# Mutations in a nanobody directed at a DUF2019 domain-containing protein

## The starting design

The starting design was a nanobody modelled against a largely helical face of a DUF2019 domain-containing protein from *Afipia carboxidovorans*.

Target sequence: MNALQNMTVEELVQLFSEITAKQGDALRHYKIQQYKKLFAQMMGVANELKSRPGDQRRALMVLYEHPLPKVRLMAAHMTLALAYPAARAVIQNIVDKKEWPFAGDAGMTLDNLDSGFYKPT

Starting nanobody: QVQLVESGGGLVQAGGSLRLSCTASGRIFSGYVMAWFRQAPGKERDRVSAILWMTGYTWYHDSVKGRFTISRDNAKNTVYLQMNSLKPEDTAVYYCAATRGGGYSRAEDYDYWGQGTQVTVSS

A model of the two together, with the target as the first chain:
């Protein structure tokens, strides 16, 4: 984890996709502690990207087309403050397609965005 | 397969508080959304609050924000609704519900339901 500073933006995006894919697997297999660990790792990668000049989380937008819905959902979360219309559309598409088991999470996210309860930073 | 049992309803004066509990028999999986709905006489069931079982991420209907708090205790298989500053318009049968994650917004998205517990708020 201390090595994140030595990774390129492209490597960090690839790592983010791997971590979030594993999050989806952990949720499907009810691995609560593994999910929490993966969430912390995901935030570490996102924070490293955010700390780089120009906020390099924008690079996560390439993951909007990822085949796994958990990867798309988390990439959208991390880019809502940077690219709101595009990120929101990714979340809305998960709701519209009823992509199990994340449609509920996505719907809740949209409701909290619309009410102002969720303020992306 | 999950069975949900609510408790904690009753009669309370306006301004008072109640705490509802919903205990699940069976396994609540990490992808589940747990929710409280309420139904007043002559009305449809309305979603009051929801929580993602795994993460604790929450949603509140605007009419209850700041007054109601949803929480869960994963070890006890229990979801709570702390209801403060109760108003006569909060009078309803309160239902605990769970969905397996295919949606959460509408009552028909929920796969499991409790029997309901009456909350009555007097003036």
């Amino acid at each position: 984890m201390n090595a994140l500073q030595n990774m390129t933006v492209e490597e960090l995006v690839q790592l983010f996709s791997e971590i979030t894919a594993k999050q989806g697997d952990a949720l499907r297999h009810y691995k609560i502690q593994q999910y929490k660990k993966l969430f912390a790792q995901m935030m570490g990668v996102a924070n490293e990207l955010k700390s780089r000049p120009g906020d390099q989380r924008r690079a996560l937008m390439v993951l909007y087309e990822h085949p796994l819905p958990k990867v798309r959902l988390m990439a959208a979360h991390m880019t809502l403050a940077l690219a709101y219309p595009a990120a929101r559309a990714v979340i809305q598409n998960i709701v519209d397609k009823k992509e199990w088991p994340f449609a509920g999470d996505a719907g809740m996210t949209l409701d909290n965005l619309d009410s102002g309860f969720y303020k992306p930073t | 397969q999950v069975q949900l049992v609510e408790s904690g309803g009753g009669l309370v004066q306006a301004g008072g508080s109640l705490r509802l509990s919903c205990t699940a028999s069976g396994r609540i999986f990490s992808g589940y959304v747990m929710a409280w709905f309420r139904q007043a006489p002559g009305k449809e069931r309305d979603r009051v609050s929801a929580i993602l079982w795994m993460t604790g991420y929450t949603w509140y209907h605007d009419s209850v924000k700041g007054r109601f708090t949803i929480s869960r205790d994963n070890a006890k298989n229990t979801v709570y609704l702390q209801m403060n500053s109760l108003k006569p318009e909060d009078t309803a049968v309160y239902y605990c519900a769970a969905t397996r994650g295919g949606g959460y917004s509408r009552a028909e998205d929920y796969d499991y339901w409790g029997q309901g517990t009456q909350v009555t708020v007097s003036s």

All structures and outcomes described here were computed predictions, unverified by experiment. Numbering runs sequentially along each chain, without an antibody scheme.

CDR1 lay against target L27, Y30 and G104, while CDR2 spanned target L27, I32, Y35 and the helix bearing M108. CDR3 met that helix and target W100, and framework R47 formed a salt bridge with target D111. Each mutant was compared with its parent, the best design up to that point.

## Y57V

Binder Y57, in CDR2, rested on target M108 and T109 and hydrogen-bonded to N112. Upon Y57V, the complex was predicted to form less readily. Valine retained only the M108 contact, probably because it lacked tyrosine's reach and hydroxyl. The parent was kept.

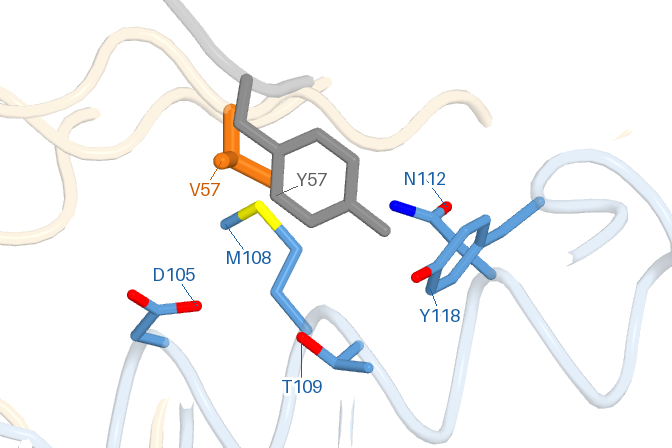
Y57V near target M108, T109 and N112, with the old side chain gray, the new one orange and target residues blue. Each close-up shows one of several predicted models, with close polar atoms joined by dashes; the discussion ignores those that don't recur across predictions.

## A50G

Binder A50, in CDR2, only grazed target M108. For A50G, the computed call was far worse. No reliable pose emerged, so contacts offered no explanation, although glycine may have loosened the strand supporting the loop.

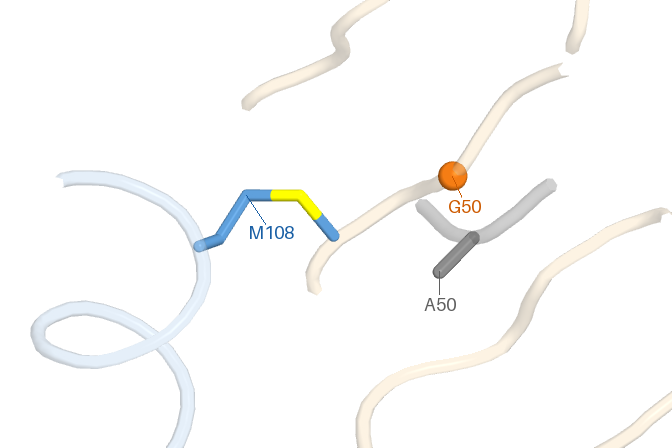
A50G beside target M108.

## V33T

Binder V33, in CDR1, sat against target G104. Computationally, the binder carrying V33T bound very unfavorably compared with the parent and could not be placed with confidence. Threonine is about the size of valine, suggesting that polarity was poorly tolerated here.

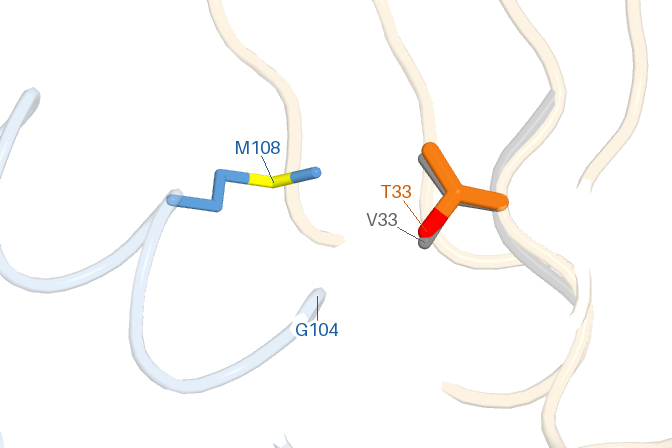
V33T laid onto the parent's pose, near target G104 and M108.

## R27W and G103D

Binder R27 (CDR1) and G103 (CDR3) lightly touched target Y30 and G104, respectively. If the binder took on R27W and G103D, the model indicated, engagement would be severely impaired. No dependable pose was found, and the added bulk, the new negative charge or both could have been responsible.

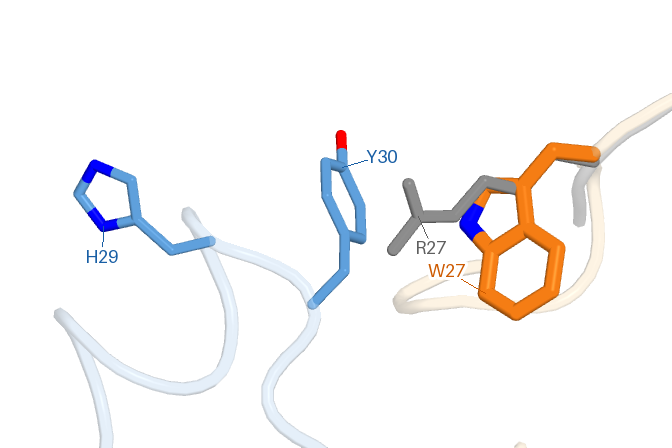
R27W laid onto the parent's pose, near target H29 and Y30.

## Y104R

Binder Y104, in CDR3, lay across target G104, G107, M108 and D111, hydrogen-bonding to the last. With Y104R in place, predicted engagement was better than the parent's. Arginine ran along target G107, L110 and D111 and formed salt bridges with D111 and D114, which probably outweighed the nearby positive charge of target R88. Binder F29 and Y32 also gained contact with target W100. This mutant became the parent.

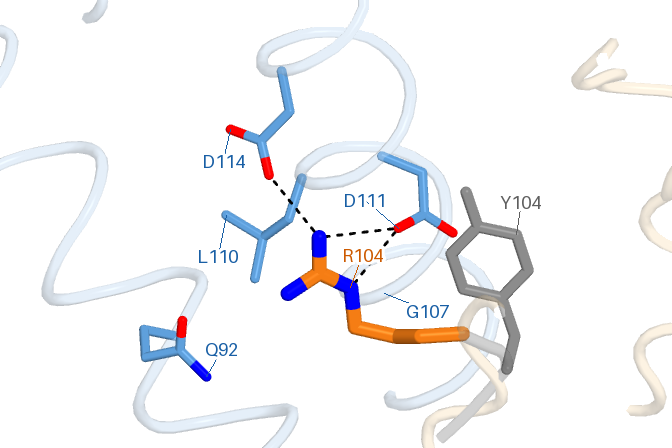
Y104R near target L110, D111 and D114, with the old binder laid onto the new pose.

## I51W

Binder I51, in CDR2, scarcely reached target M108. Upon I51W, the modelled complex formed less readily. Tryptophan made the same marginal contact, although binder Y57 now leaned on target N112. The contacts did not explain the loss; the large ring may have crowded the nanobody itself.

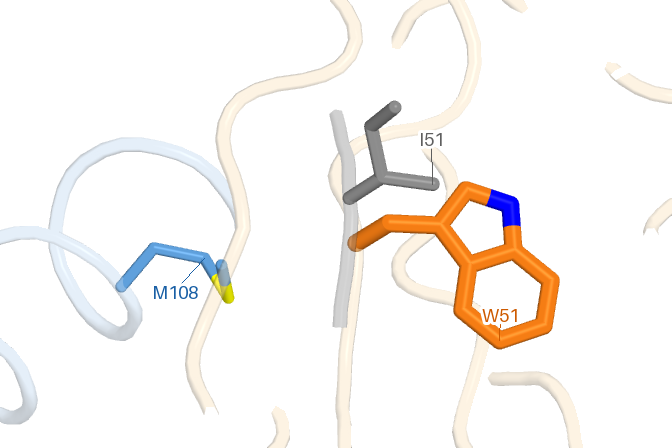
I51W beside target M108.

## T55P and S105L

Binder T55 (CDR2) rested on target Y35, and binder S105 (CDR3) brushed target D111. For T55P with S105L, the predicted call was better. Proline met both target L27 and Y35, whereas leucine remained peripheral. New hydrogen bonds joined the backbones of binder I28 and G101 to target Y30 and G104, respectively, while binder V33 and Y57 lost their packing against target M108. Proline's nonpolar ring plausibly suited its hydrophobic neighbors, but neither mutation was tested alone. Both were carried forward.

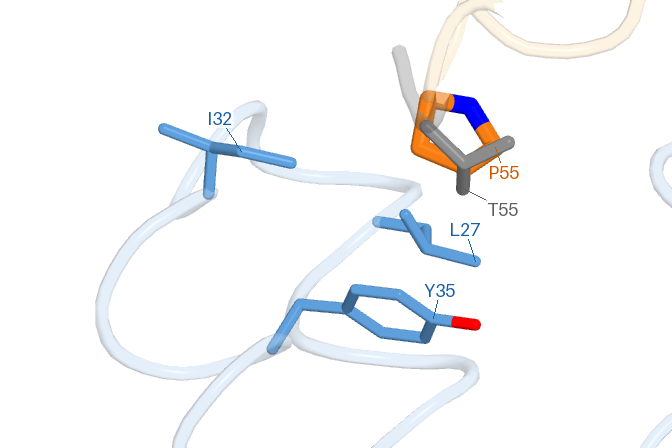
T55P near target L27, I32 and Y35.

## G102Y

Binder G102, in CDR3, skimmed target V95, A103, G104, G107 and M108. Computationally, the G102Y mutant bound far less favorably than the parent. Tyrosine made only glancing contacts with target V95, A103 and G104, suggesting that the ring found no pocket where the loop approached the helix.

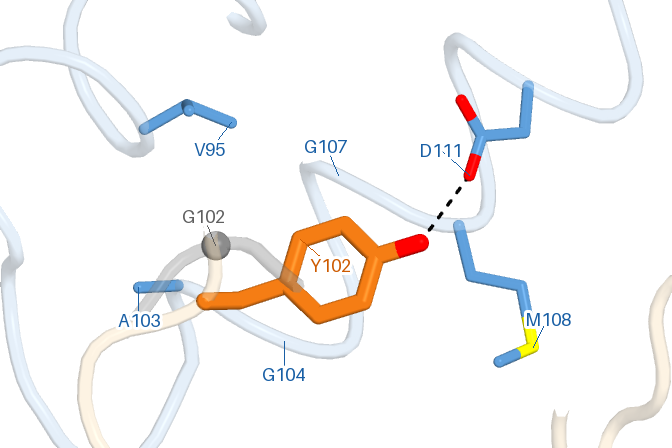
G102Y near target V95, A103, G104 and G107.

## F29L and L52G

Binder F29 (CDR1) contacted target W100, and binder L52 (CDR2) covered target G104 and D105. If the binder acquired F29L and L52G, its engagement was expected to be impaired. Leucine found no stable contact, glycine only grazed target D105 and M108, and binder Y32 lost target W100. New contacts from binder S30 and W53 apparently failed to compensate, though the two mutations' effects could not be separated.

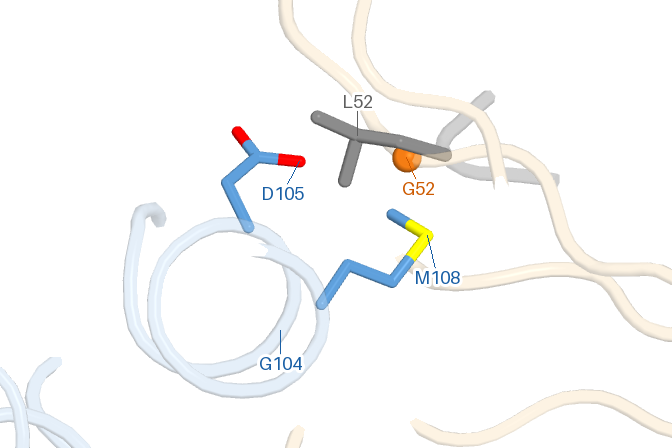
L52G near target G104, D105 and M108.

## F29Q

Binder F29, still against target W100, was next changed alone. With F29Q in place, the modelled target was engaged better than by the parent. Glutamine preserved that contact, and binder R27 and framework N74 settled against target Y30. A long polar side chain may have suited this site by reaching the tryptophan while letting CDR1 adjust. This mutant became the parent.

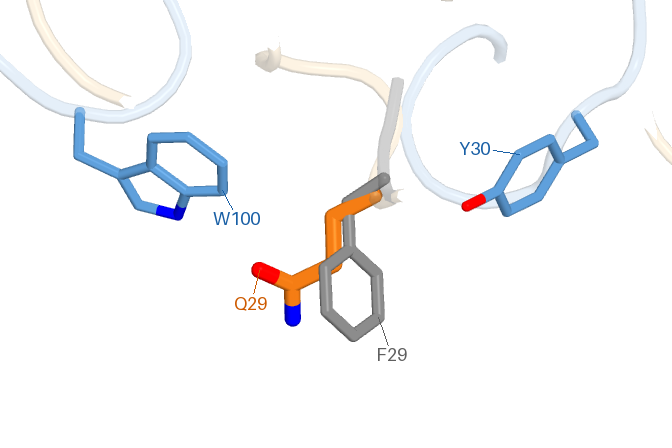
F29Q near target Y30 and W100.

## M54F and R104K

Binder M54 (CDR2) lay on target Y30 and I32, while binder R104 bridged target D111 and D114. Upon M54F and R104K, the complex was predicted to form far less readily. Phenylalanine added contacts with target L27 and Y35, but binder P55 lost target L27, and lysine made neither salt bridge. The missing bridges seemed the likelier cause, although this pair alone could not establish that.

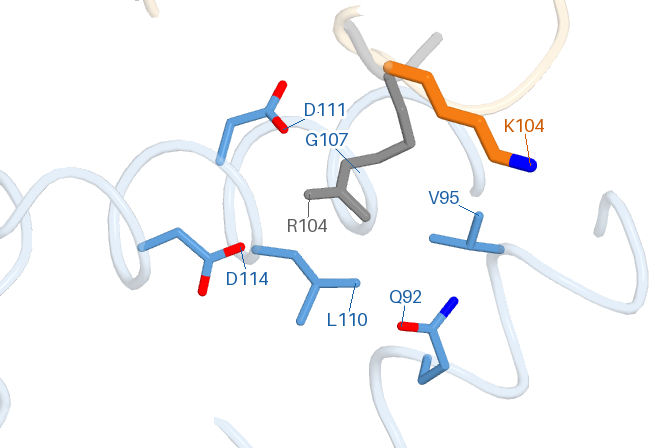
R104K near target V95, D111 and D114.

## M54Y

Binder M54, against target Y30 and I32, was then mutated singly. For M54Y, the computed call was no appreciable difference. Tyrosine contacted target L27, I32 and Y35, but CDR1 lost packing and backbone hydrogen bonds to target Y30. Gains and losses may have cancelled, and the parent was retained.

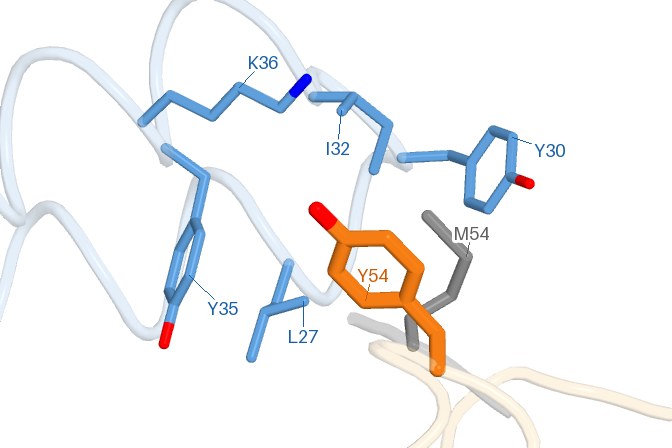
M54Y among target L27, Y30, I32 and Y35.

## G31E

Binder G31, in CDR1, made faint contact with target W100, P101 and G104. Computationally, the binder carrying G31E bound unfavorably compared with the parent. Glutamate pressed against target W100 and P101, so lost contact was not the explanation. Placing a charge beside those nonpolar rings, or giving up glycine's flexibility, may have been costly.

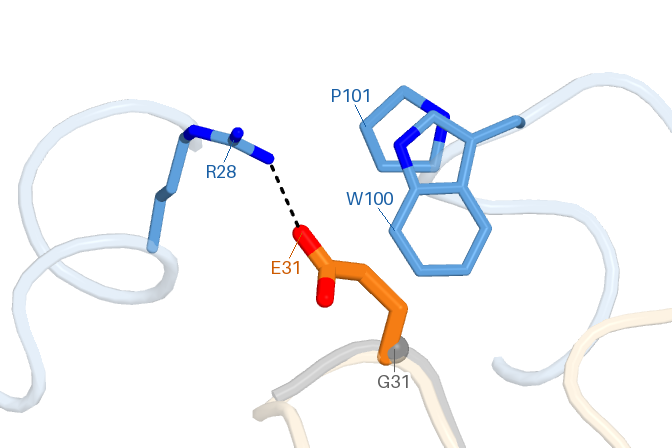
G31E near target R28, W100 and P101.

## R27L

Binder R27 lay against target Y30. If the binder took on R27L, engagement was predicted to suffer. Leucine held no lasting contact, binder N74 also left target Y30, and binder G101 lost its hydrogen bond to target G104. Arginine's long, flexible side chain probably helped seat this edge of the interface.

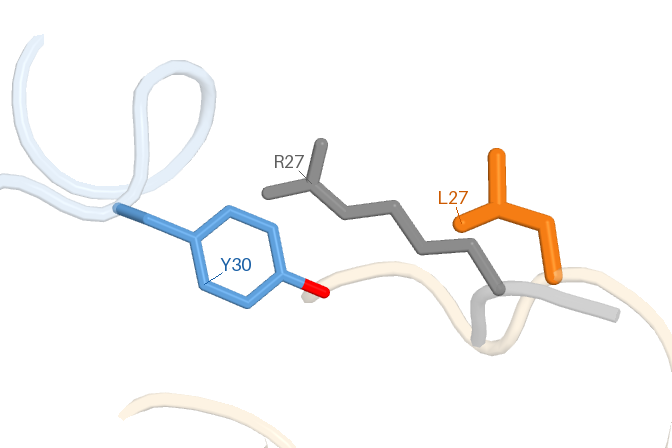
R27L beside target Y30.

## S30D and V33Q

In CDR1, binder S30 held target Y30 through packing and a backbone hydrogen bond, and binder V33 faced target G104. With S30D and V33Q in place, predicted engagement was far worse than the parent's, and no trustworthy pose remained. This echoed V33T, consistent with a nonpolar preference at binder position 33, but the aspartate could also have contributed.

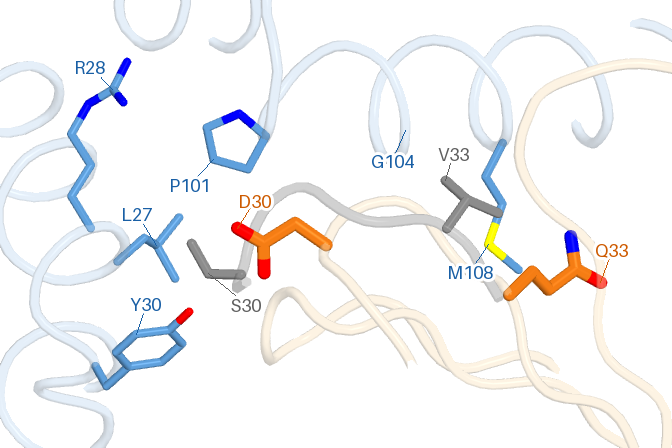
S30D and V33Q near target Y30, P101, G104 and M108.

## R104K

Binder R104, salt-bridged to target D111 and D114, was now changed alone. Upon R104K, the modelled complex formed far less readily. Lysine lost both bridges and merely brushed target Q92 and V95, so this mutation sufficed for a large loss without M54F. Positive charge was apparently not enough: arginine's longer reach and broad guanidinium group probably allowed it to span both aspartates.

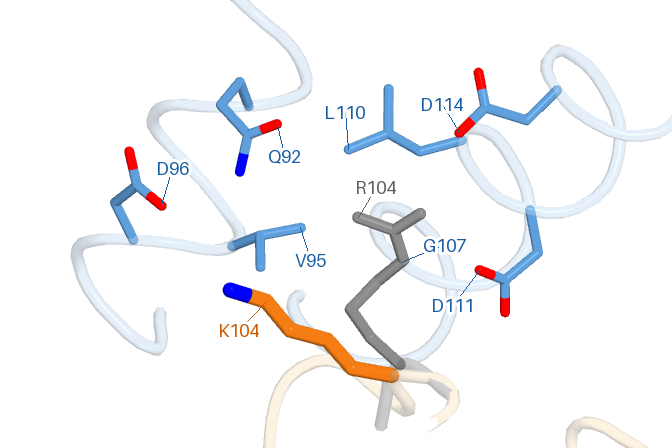
R104K near target Q92, V95, D111 and D114.

## G102M

Binder G102 lay in light contact with target V95 and the helix around G104. For G102M, the predicted call was worse. Methionine rested on target V95, but the backbone hydrogen bond between binder G101 and target G104 disappeared. Together with G102Y, this suggested that bulk hindered the loop's approach, with flexible methionine less disruptive than a rigid ring.

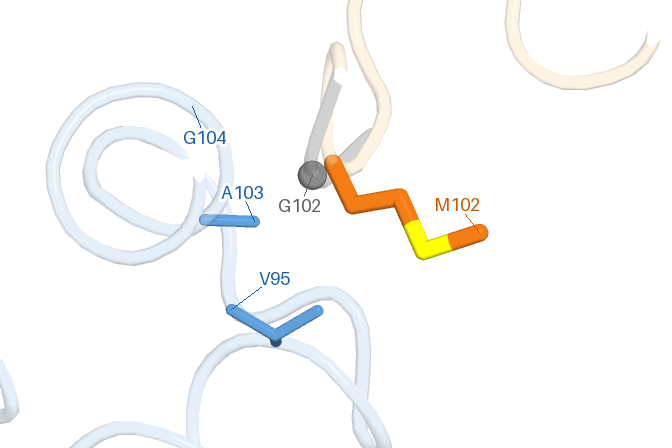
G102M near target V95, A103 and G104.

## The final design: F29Q, T55P, Y104R and S105L

The best design carried F29Q, T55P, Y104R and S105L. It was predicted to bind far better than the starting nanobody, with a confidently modelled interface.

Final nanobody: QVQLVESGGGLVQAGGSLRLSCTASGRIQSGYVMAWFRQAPGKERDRVSAILWMPGYTWYHDSVKGRFTISRDNAKNTVYLQMNSLKPEDTAVYYCAATRGGGRLRAEDYDYWGQGTQVTVSS

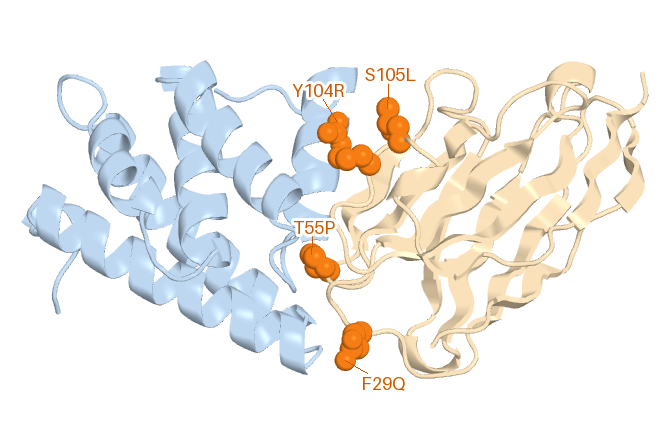
The final complex, with the target pale blue, the binder pale orange and side chains differing from the start as orange spheres.

## What the predictions favored

In CDR3, the predictions favored arginine at binder position 104, paired with target D111 and D114, and glycine at binder position 102, where the backbone ran close to the helix. In CDR1, they favored R27 and S30 against target Y30, glutamine at 29 alongside Y32 against target W100, and nonpolar valine at 33 against target G104. In CDR2, the preferred design placed L52 on the helix and M54 and P55 on the hydrophobic patch of target L27, I32 and Y35. Tyrosine was tolerated at binder position 54 and preferred to valine at 57.

Within the binder, the predictions argued against lysine at 104, bulk at 102, tryptophan at 51, polar residues at 33, glutamate at 31, leucine at 27 and glycine at 50. Several of these positions had hardly touched the target, so sparse contact did not mean that a residue could be changed freely.